# Substitutions in an antibody Fv against a WD40-like beta propeller repeat

Target, a WD40-like beta propeller repeat from Flavobacteriaceae: MGSESNFKTKGSPFFSSNNNIIYLGNSFSERTGNGNWSEIKKLKAPFDSLPIMRLSVSDKGTYFFDEFKRDFTGDIRYSGLVNGKHEKPKKLNAKINTGRSFHPFIAPDESYLLFDSDREGGYGDSDIYISFRQQDGSWGDPINLGNKINTAAWEAAASITPDGKFLFFNRTVGEVPYENDDYKNVNIFWVDAEIIQGLRPKE

Starting Fv, with VH and VL each numbered sequentially: VH: DVKLQESGGGSVKLGGSLKLSCVVSGFSIDDYSMSWVRQTPEKRLELVAVIFFFYDYEYYPDNVKGRFTISRDNAENTLYLQMSSLKSEDTALYYCARHYGPSLIIAYWGQGTSVTVSS VL: DIQLTQSPASLAVSLGQRATISCRASQSNSNFYSRHLHWYQHKPGQPPKLLIKYASTLLSGVPARFSGSGSGTDFTLNIHPVEEEDTATYYCQHAYSAPSTFGGGTKLEIK

Backbone model:
Amino acid sequence: MGSESNFKTKGSPFFSSNNNIIYLGNSFSERTGNGNWSEIKKLKAPFDSLPIMRLSVSDKGTYFFDEFKRDFTGDIRYSGLVNGKHEKPKKLNAKINTGRSFHPFIAPDESYLLFDSDREGGYGDSDIYISFRQQDGSWGDPINLGNKINTAAWEAAASITPDGKFLFFNRTVGEVPYENDDYKNVNIFWVDAEIIQGLRPKE
Amino acid sequence: DVKLQESGGGSVKLGGSLKLSCVVSGFSIDDYSMSWVRQTPEKRLELVAVIFFFYDYEYYPDNVKGRFTISRDNAENTLYLQMSSLKSEDTALYYCARHYGPSLIIAYWGQGTSVTVSS
Amino acid sequence: DIQLTQSPASLAVSLGQRATISCRASQSNSNFYSRHLHWYQHKPGQPPKLLIKYASTLLSGVPARFSGSGSGTDFTLNIHPVEEEDTATYYCQHAYSAPSTFGGGTKLEIK
């Protein structure tokens, strides 16, 4: 799939469920008839001017995105699609936004949210967490994906493939105390997405 | 092979201006948040400017805000600090710094360039 | 802003013994997160070097004789056994949000 080989972007990619749109921070590209991608376009105001590292979109069209702030903090916000227009962004609850929280990935049905955070209690520099949508529509306590995914390194930008089969994420190796590694290296890892089901709270 | 080399320091009168440069190698300056940190004669360390890798946001603490400007030239792999309205308390050794990911942790420091502000 | 107080301001330690350096954060809790405390080593004639991140994680190439610990507002850098090359000034940093702040430094001498 060489979907990122031709893009020069600072945002983390998110592919729409039908694989016809790639979101790149506050911008996007659309698939053309040849399997190529269009030129990058900005999202509509106010999103075009927001410092977004990752924007994800549910099947309802709701945006879930981060805002990287000038004081180096960041939080996750959402904006619902109502009558063809996105509403003014709102902050997700304090459970999601404990510490710094980035790179949200929303499930197509909005049943869960993946993100990364450097909050207390993790395995490393940054860890990947999941929150499940509760019956009252609120977001549950974030669950660390565990030490098979999260290491002492910087894990970030988790995604689920459009077919729902694979979880993939970035790991930055050179920012951990590994002997003989003086470089920052970003590698892409993937695992079977069944790990998500094992973390889902009963009831 | 990450290297940061500062230059442009020197003596300057109160109220004067000075522009510091930092040429980097071993990485692309466009890929990292960068900052200037100074060490005062009392050996205290103070962050004085940050430029973000993302959206070129800039941060300045209150004591230099409006007087200092951080910038970079990606083609020349060079970071700058433009200082104006200099005060005696700006006398320091100025370090160029590369951050650790999106954090305020400083992964690499240069050797520093000395600035002396005199009346 | 978070204020960091290091103690002692200087110490002299015999070769092979233990050096203990303390860093204490101010009582302001609104922007203080204990995980975000880091340590730097500044040897004479060299640039500063990141030594420990996130209170206790040693960077690659840092000898195991260095260790960091602490929680809440009180943090410690330990060096055991102390070696000649450890002559330096050590700084703690709290770096959650801008502005980050540094401790006043602790000068270690080997005697």

All structures and binding effects described here are computed predictions, not measurements.

1. VH Y100L replaces a CDR-H3 tyrosine that rests against target Glu175. Computed binding holds about level, so the starting Fv remains the working design. The leucine only grazes target Val176. Other contacts shift in both directions, and these gains and losses may cancel.

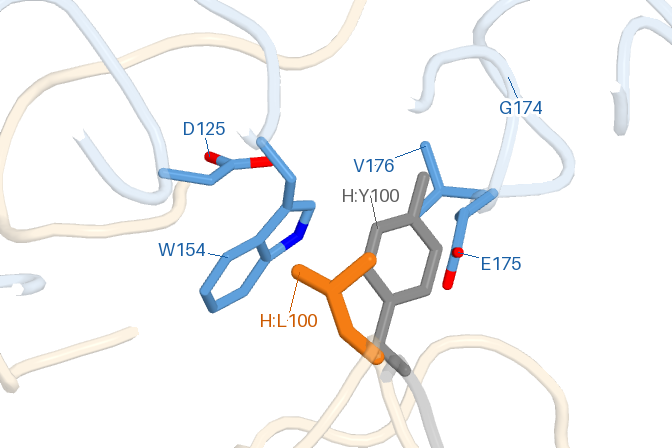
VH Y100L near target Glu175 and Val176, with the old side chain gray, the new one orange and target residues blue. Dashes in these pictures mark polar contacts in a single prediction; the text goes by what most predictions agree on, which may be fewer bonds.

2. VL R35N changes a CDR-L1 arginine that hydrogen bonds to the backbone of target Asp118 and Gly124, lies along Arg119 and Glu120, and bonds to Glu120 through its own backbone. Computed binding goes down sharply. The model cannot place this variant with confidence. Asparagine probably lacks the reach and positive charge to hold this acidic loop.

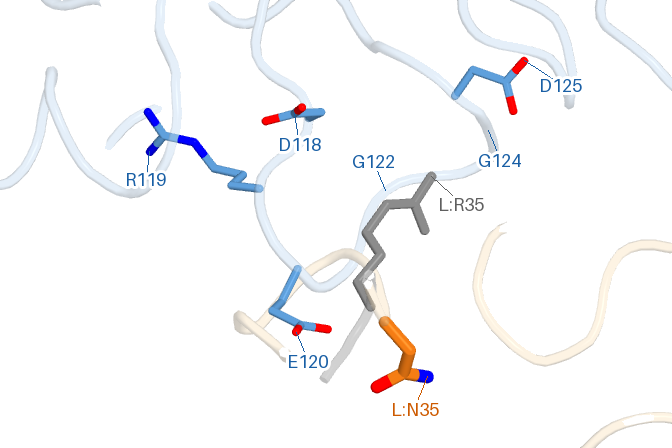
VL R35N, laid onto the earlier design's pose, with target Asp118, Glu120 and Gly124.

3. VL R35S puts serine in place of the same arginine and its bonds to the target's Asp118–Gly124 loop. By the model, this variant is far less likely to bind. Only a faint contact with target Glu120 survives, again suggesting that a short polar group cannot replace arginine's long, charged arm.

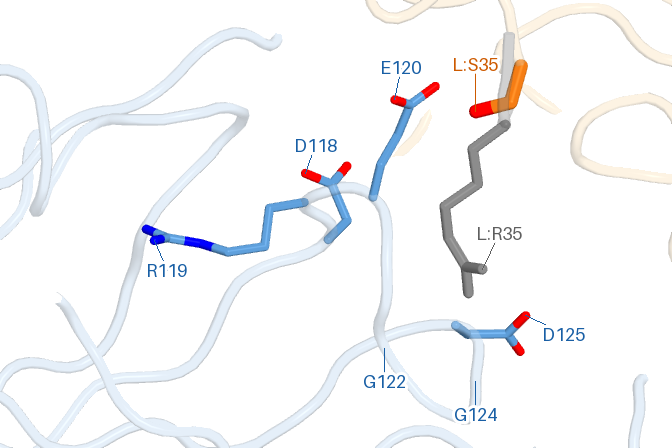
VL R35S beside target Asp118, Arg119, Glu120 and Gly124.

4. VH S103T adds a methyl group to a CDR-H3 serine that brushes target Phe72, Arg100 and Trp154. Computed binding goes up, and this becomes the working design. Threonine settles against target Trp154, although VH Phe53 loses a backbone hydrogen bond to target Lys10. The methyl likely improves the fit against the indole ring.

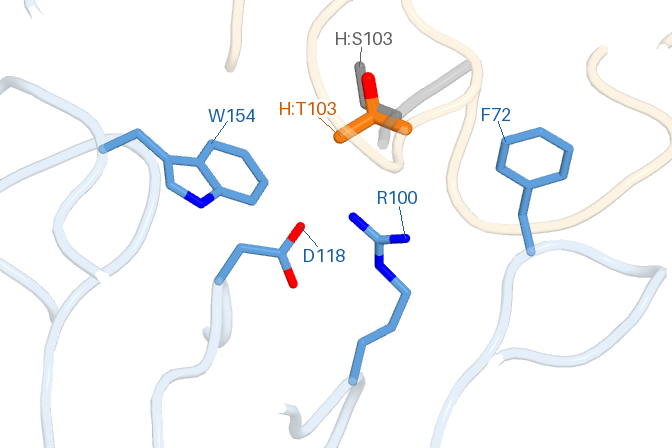
VH S103T with target Phe72, Arg100 and Trp154.

5. VH G26H + VL Y96T alters a glycine just within reach of target Asp182 and a CDR-L3 tyrosine that covers target Thr73, Gly99 and Arg100, hydrogen bonding to the Gly99 backbone. Computed binding hardly moves, and the pair is not kept. Histidine skims target Asn180, while threonine makes no lasting contact. New hydrogen bonds from VH Phe53's backbone to target Lys10 and from VL Tyr54 to target Asp125 may compensate.

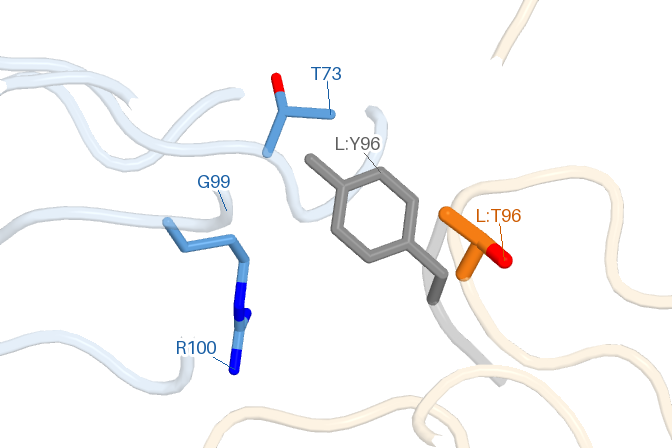
VL Y96T with target Thr73, Gly99 and Arg100.

6. VH F53L + Y55L exchanges two CDR-H2 aromatics. Phe53 contacts target Met53 and Phe68, while Tyr55 lies against target Asn26 and Pro51 and hydrogen bonds to Asn26 and the Ile52 backbone. The variant is less likely to bind, by the model. VH Leu53 has only a glancing contact with target Tyr183, and VH Leu55 keeps just Pro51. Lost packing or hydrogen bonds could be responsible, but neither substitution is tested alone.

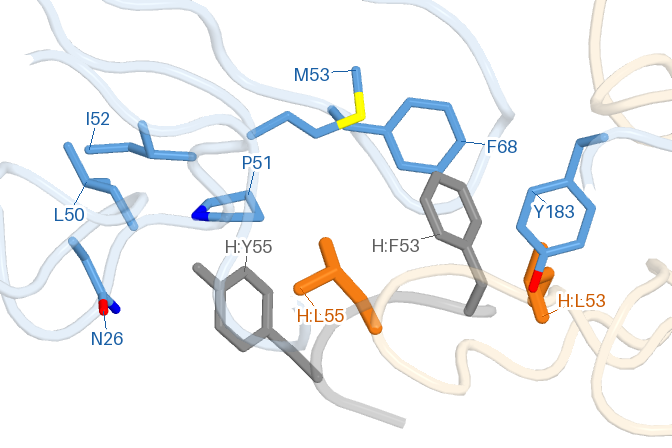
VH F53L + Y55L with target Asn26, Pro51, Ile52, Met53 and Phe68.

7. VH G101P + VL R35Y changes a CDR-H3 glycine with no stable contact, along with the arginine, whose backbone partners in the working design include target Asp125. Computed binding goes down steeply. The new tyrosine leans on target Glu120 without any of arginine's hydrogen bonds. The proline grazes target Trp154, and neighboring VH Tyr100 lets go of Asp125 and Trp154. Either substitution may contribute, though losing the arginine alone has already proved costly.

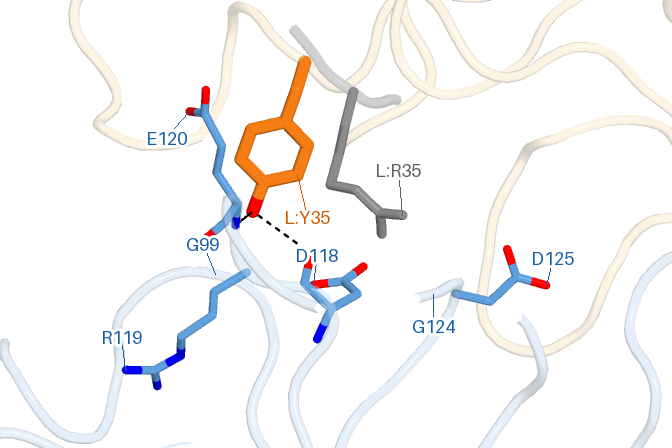
VL R35Y with target Asp118, Glu120, Gly124 and Asp125.

8. VH L104Y enlarges a CDR-H3 leucine seated on target Phe72. The model rates this variant much less likely to bind. Tyrosine still meets Phe72, but VH Ser33 loses that ring, VH Phe53 loses target Phe68, and VL Arg35 no longer lies against target Glu120. The bulkier side chain probably forces the surrounding interface out of position.

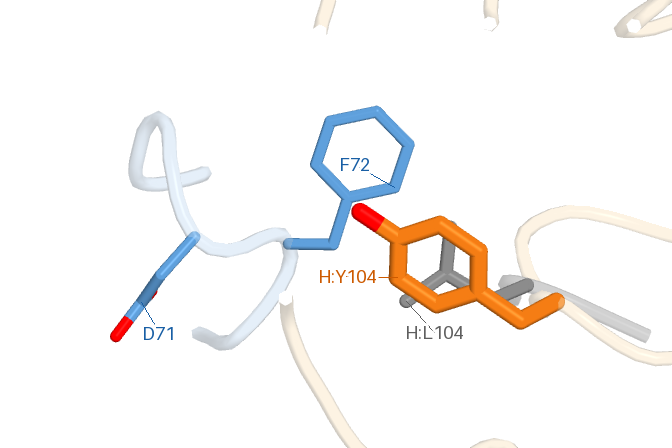
VH L104Y beside target Asp71 and Phe72.

9. VH G101P + VL R35K again replaces the noncontacting glycine and the arginine bonded to the acidic loop. Computed binding goes down, though less than in variant 7. Lysine retains hydrogen bonds to target Glu120 and the backbone of Gly124 and Asp125, but misses Asp118. Since both variants carry the proline, a long cation appears to suit this site better than tyrosine. Both also lose the same VH Tyr100 contacts, hinting that proline distorts CDR-H3.

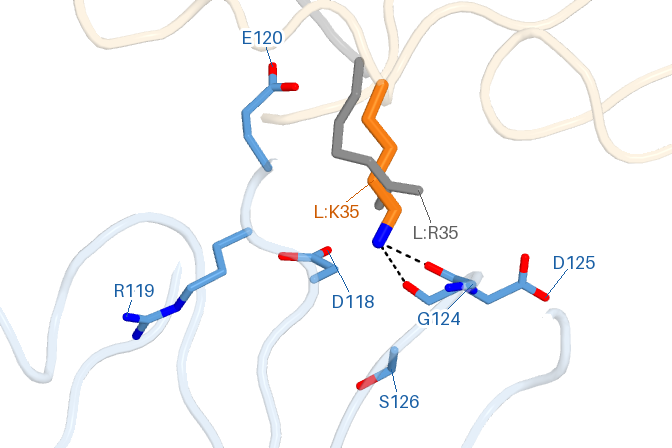
VL R35K with target Asp118, Glu120, Gly124 and Asp125.

10. VH Y100H revisits a tyrosine that now hydrogen bonds to target Asp125 and presses against Asp125 and Trp154. By the model, the variant is less likely to bind. Histidine keeps the hydrogen bond but not the packing, and VH Pro102 loses its backbone bond to target Arg100. Since leucine was tolerated in the starting design, nonpolar surface may matter more here than hydrogen bonding.

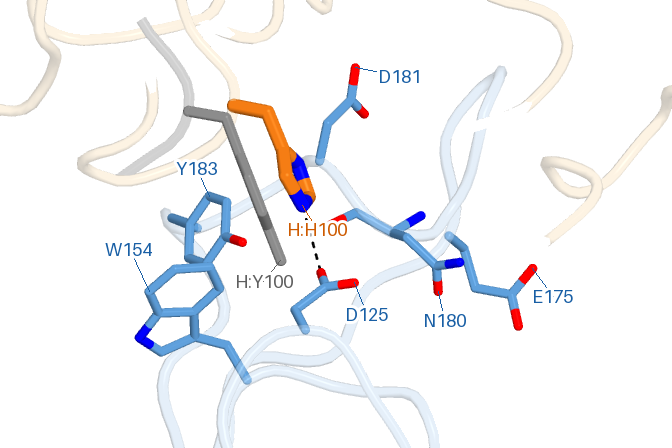
VH Y100H with target Asp125, Trp154 and Glu175.

11. VL Y33L replaces a CDR-L1 tyrosine in only light contact with target Gly99 and Glu120. Computed binding goes down. Leucine finds no steady partner, and VL Tyr96 loses both its bond to the target Gly99 backbone and its contact with Arg100. The ring may support neighboring loops, though variant 5 tolerated losing those contacts, so the explanation is incomplete.

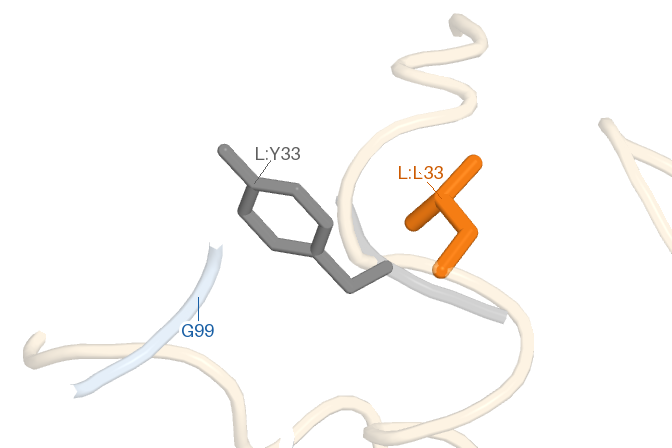
VL Y33L near target Gly99.

12. VH Y32R + F54L changes a CDR-H1 tyrosine that skims target Lys184 and a CDR-H2 phenylalanine nestled among target Lys10, Ile52, Met53 and Phe68. The computed binding is about the same, and the working design stays. Arginine forms a salt bridge and a hydrogen bond with target Asp181, while leucine covers much the same patch as phenylalanine. Contacts lost by VH Ser33 and Tyr55 may offset the new charge pair.

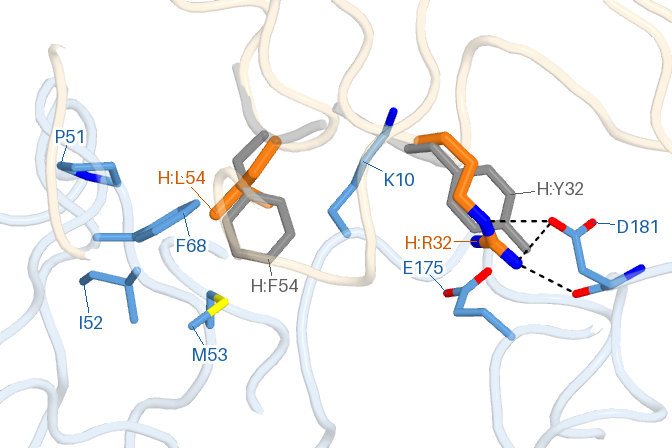
VH Y32R + F54L with target Lys10, Met53, Phe68 and Asp181.

13. VH F52Q + F53W replaces Phe52, which lies across target Phe68, Lys69, Arg70 and Phe72, and Phe53, which contacts target Met53 and Phe68. This variant is more likely to bind, by the model, and becomes the working design. Glutamine stays against both target rings and adds hydrogen bonds to the Lys69 and Arg70 backbone. Tryptophan contacts target Met53 and Lys10, bonding to Lys10 through its backbone. An amide plausibly suits exposed backbone and an indole suits lysine's long side chain, but their contributions cannot be separated.

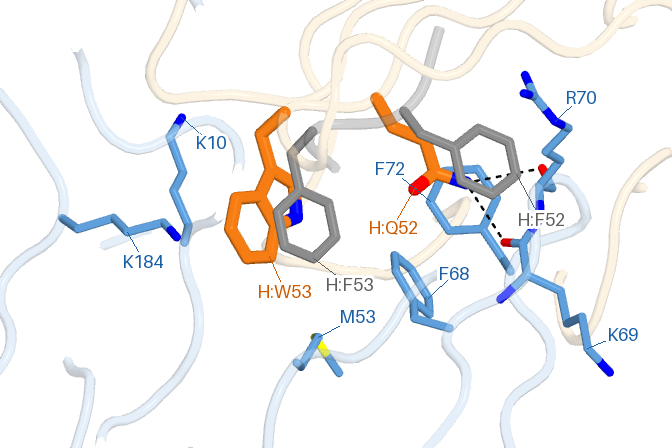
VH F52Q + F53W with target Lys10, Met53, Phe68, Lys69, Arg70 and Phe72.

14. VH Y55N + P102M changes a tyrosine hydrogen bonded to target Asn26 and a CDR-H3 proline that touches target Phe68 and Trp154, with a backbone bond to Arg100. Computed binding goes up, and both substitutions join the working design. Methionine keeps the proline's contacts and also reaches target Met53, Phe102 and His103, while asparagine merely brushes Pro51 and Phe68. VH Asp30 gains a salt bridge to target Lys10. A flexible side chain filling a largely nonpolar pocket is a plausible cause, though methionine is not tested alone.

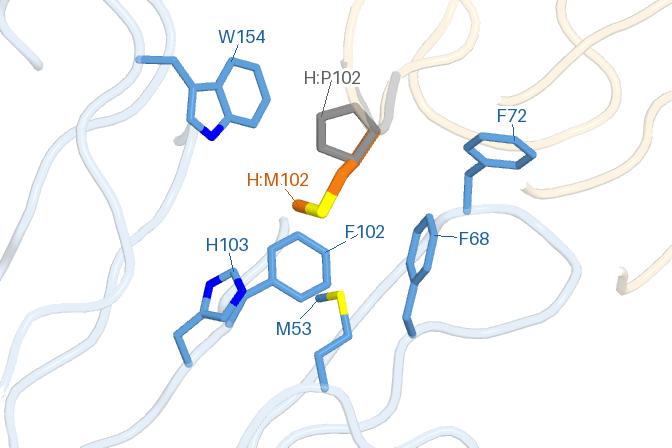
VH P102M among target Met53, Phe68, Phe102, His103 and Trp154.

15. VH Q52N shortens the glutamine that touches target Phe68 and Phe72 and bonds to the Lys69 and Arg70 backbone. By the model, the variant is about as likely to bind, and glutamine stays. Asparagine keeps the ring contacts but loses both hydrogen bonds, while VH Asn55 gains one to the target Phe68 backbone. The glutamine's bonds therefore seem replaceable.

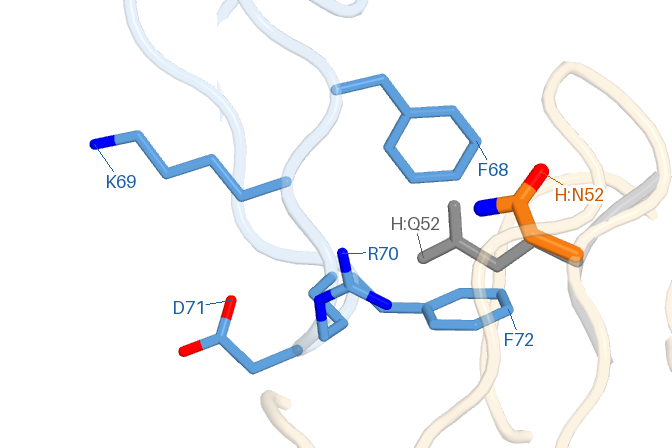
VH Q52N with target Phe68, Lys69, Arg70 and Phe72.

16. VH F54L + VL Y96F trims the phenylalanine contacting target Lys10, Pro51, Ile52, Met53 and Phe68, and removes the tyrosine hydroxyl bonded to the target Gly99 backbone. Computed binding is essentially unchanged, and neither substitution is kept. Leucine retains Pro51, Met53 and Phe68, and VL Phe96 keeps the tyrosine's packing without its hydrogen bond. As variants 5 and 12 also suggest, both positions appear to have some latitude.

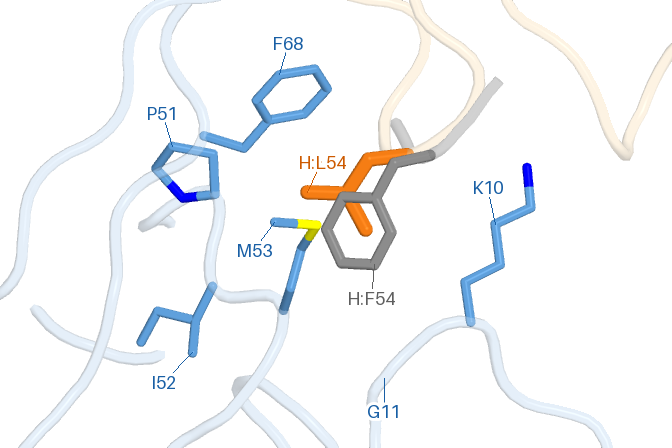
VH F54L with target Lys10, Pro51, Ile52, Met53 and Phe68.

The best design overall is variant 14, carrying VH F52Q + F53W + Y55N + P102M + S103T with VL unchanged. Its modelled interface is confident, and it is far more likely to bind than the starting Fv, by the model.

Final sequence: VH: DVKLQESGGGSVKLGGSLKLSCVVSGFSIDDYSMSWVRQTPEKRLELVAVIQWFNDYEYYPDNVKGRFTISRDNAENTLYLQMSSLKSEDTALYYCARHYGMTLIIAYWGQGTSVTVSS VL: DIQLTQSPASLAVSLGQRATISCRASQSNSNFYSRHLHWYQHKPGQPPKLLIKYASTLLSGVPARFSGSGSGTDFTLNIHPVEEEDTATYYCQHAYSAPSTFGGGTKLEIK

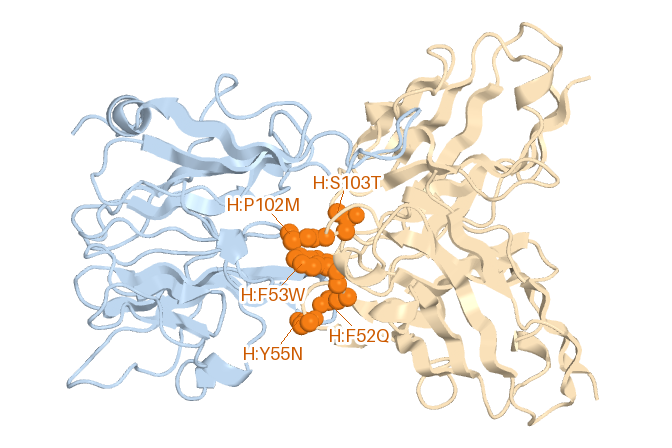
The final complex, with the target pale blue, the Fv pale orange and side chains that differ from the start as orange spheres.

Against this target, the predictions favor arginine at VL 35, bonded to the acidic loop from target Asp118 to Asp125. In CDR-H3, they favor threonine at VH 103 against target Trp154, leucine at VH 104 on target Phe72, and nonpolar bulk such as tyrosine at VH 100. Methionine at VH 102, introduced together with Asn55, fills the pocket lined by target Met53, Phe68, Phe102, His103 and Trp154.

In CDR-H2, the favored combination is an amide at VH 52, tryptophan at VH 53 against target Lys10, and a hydrophobic residue at VH 54. Tyrosine is preferred over leucine at VL 33, while VL 96 appears more permissive.

The predictions argue against short or uncharged residues at VL 35, tyrosine at VH 104, histidine at VH 100, and paired leucines at VH 53 and 55. Proline at VH 101 is also suspect, though it was tried only alongside changes to VL Arg35.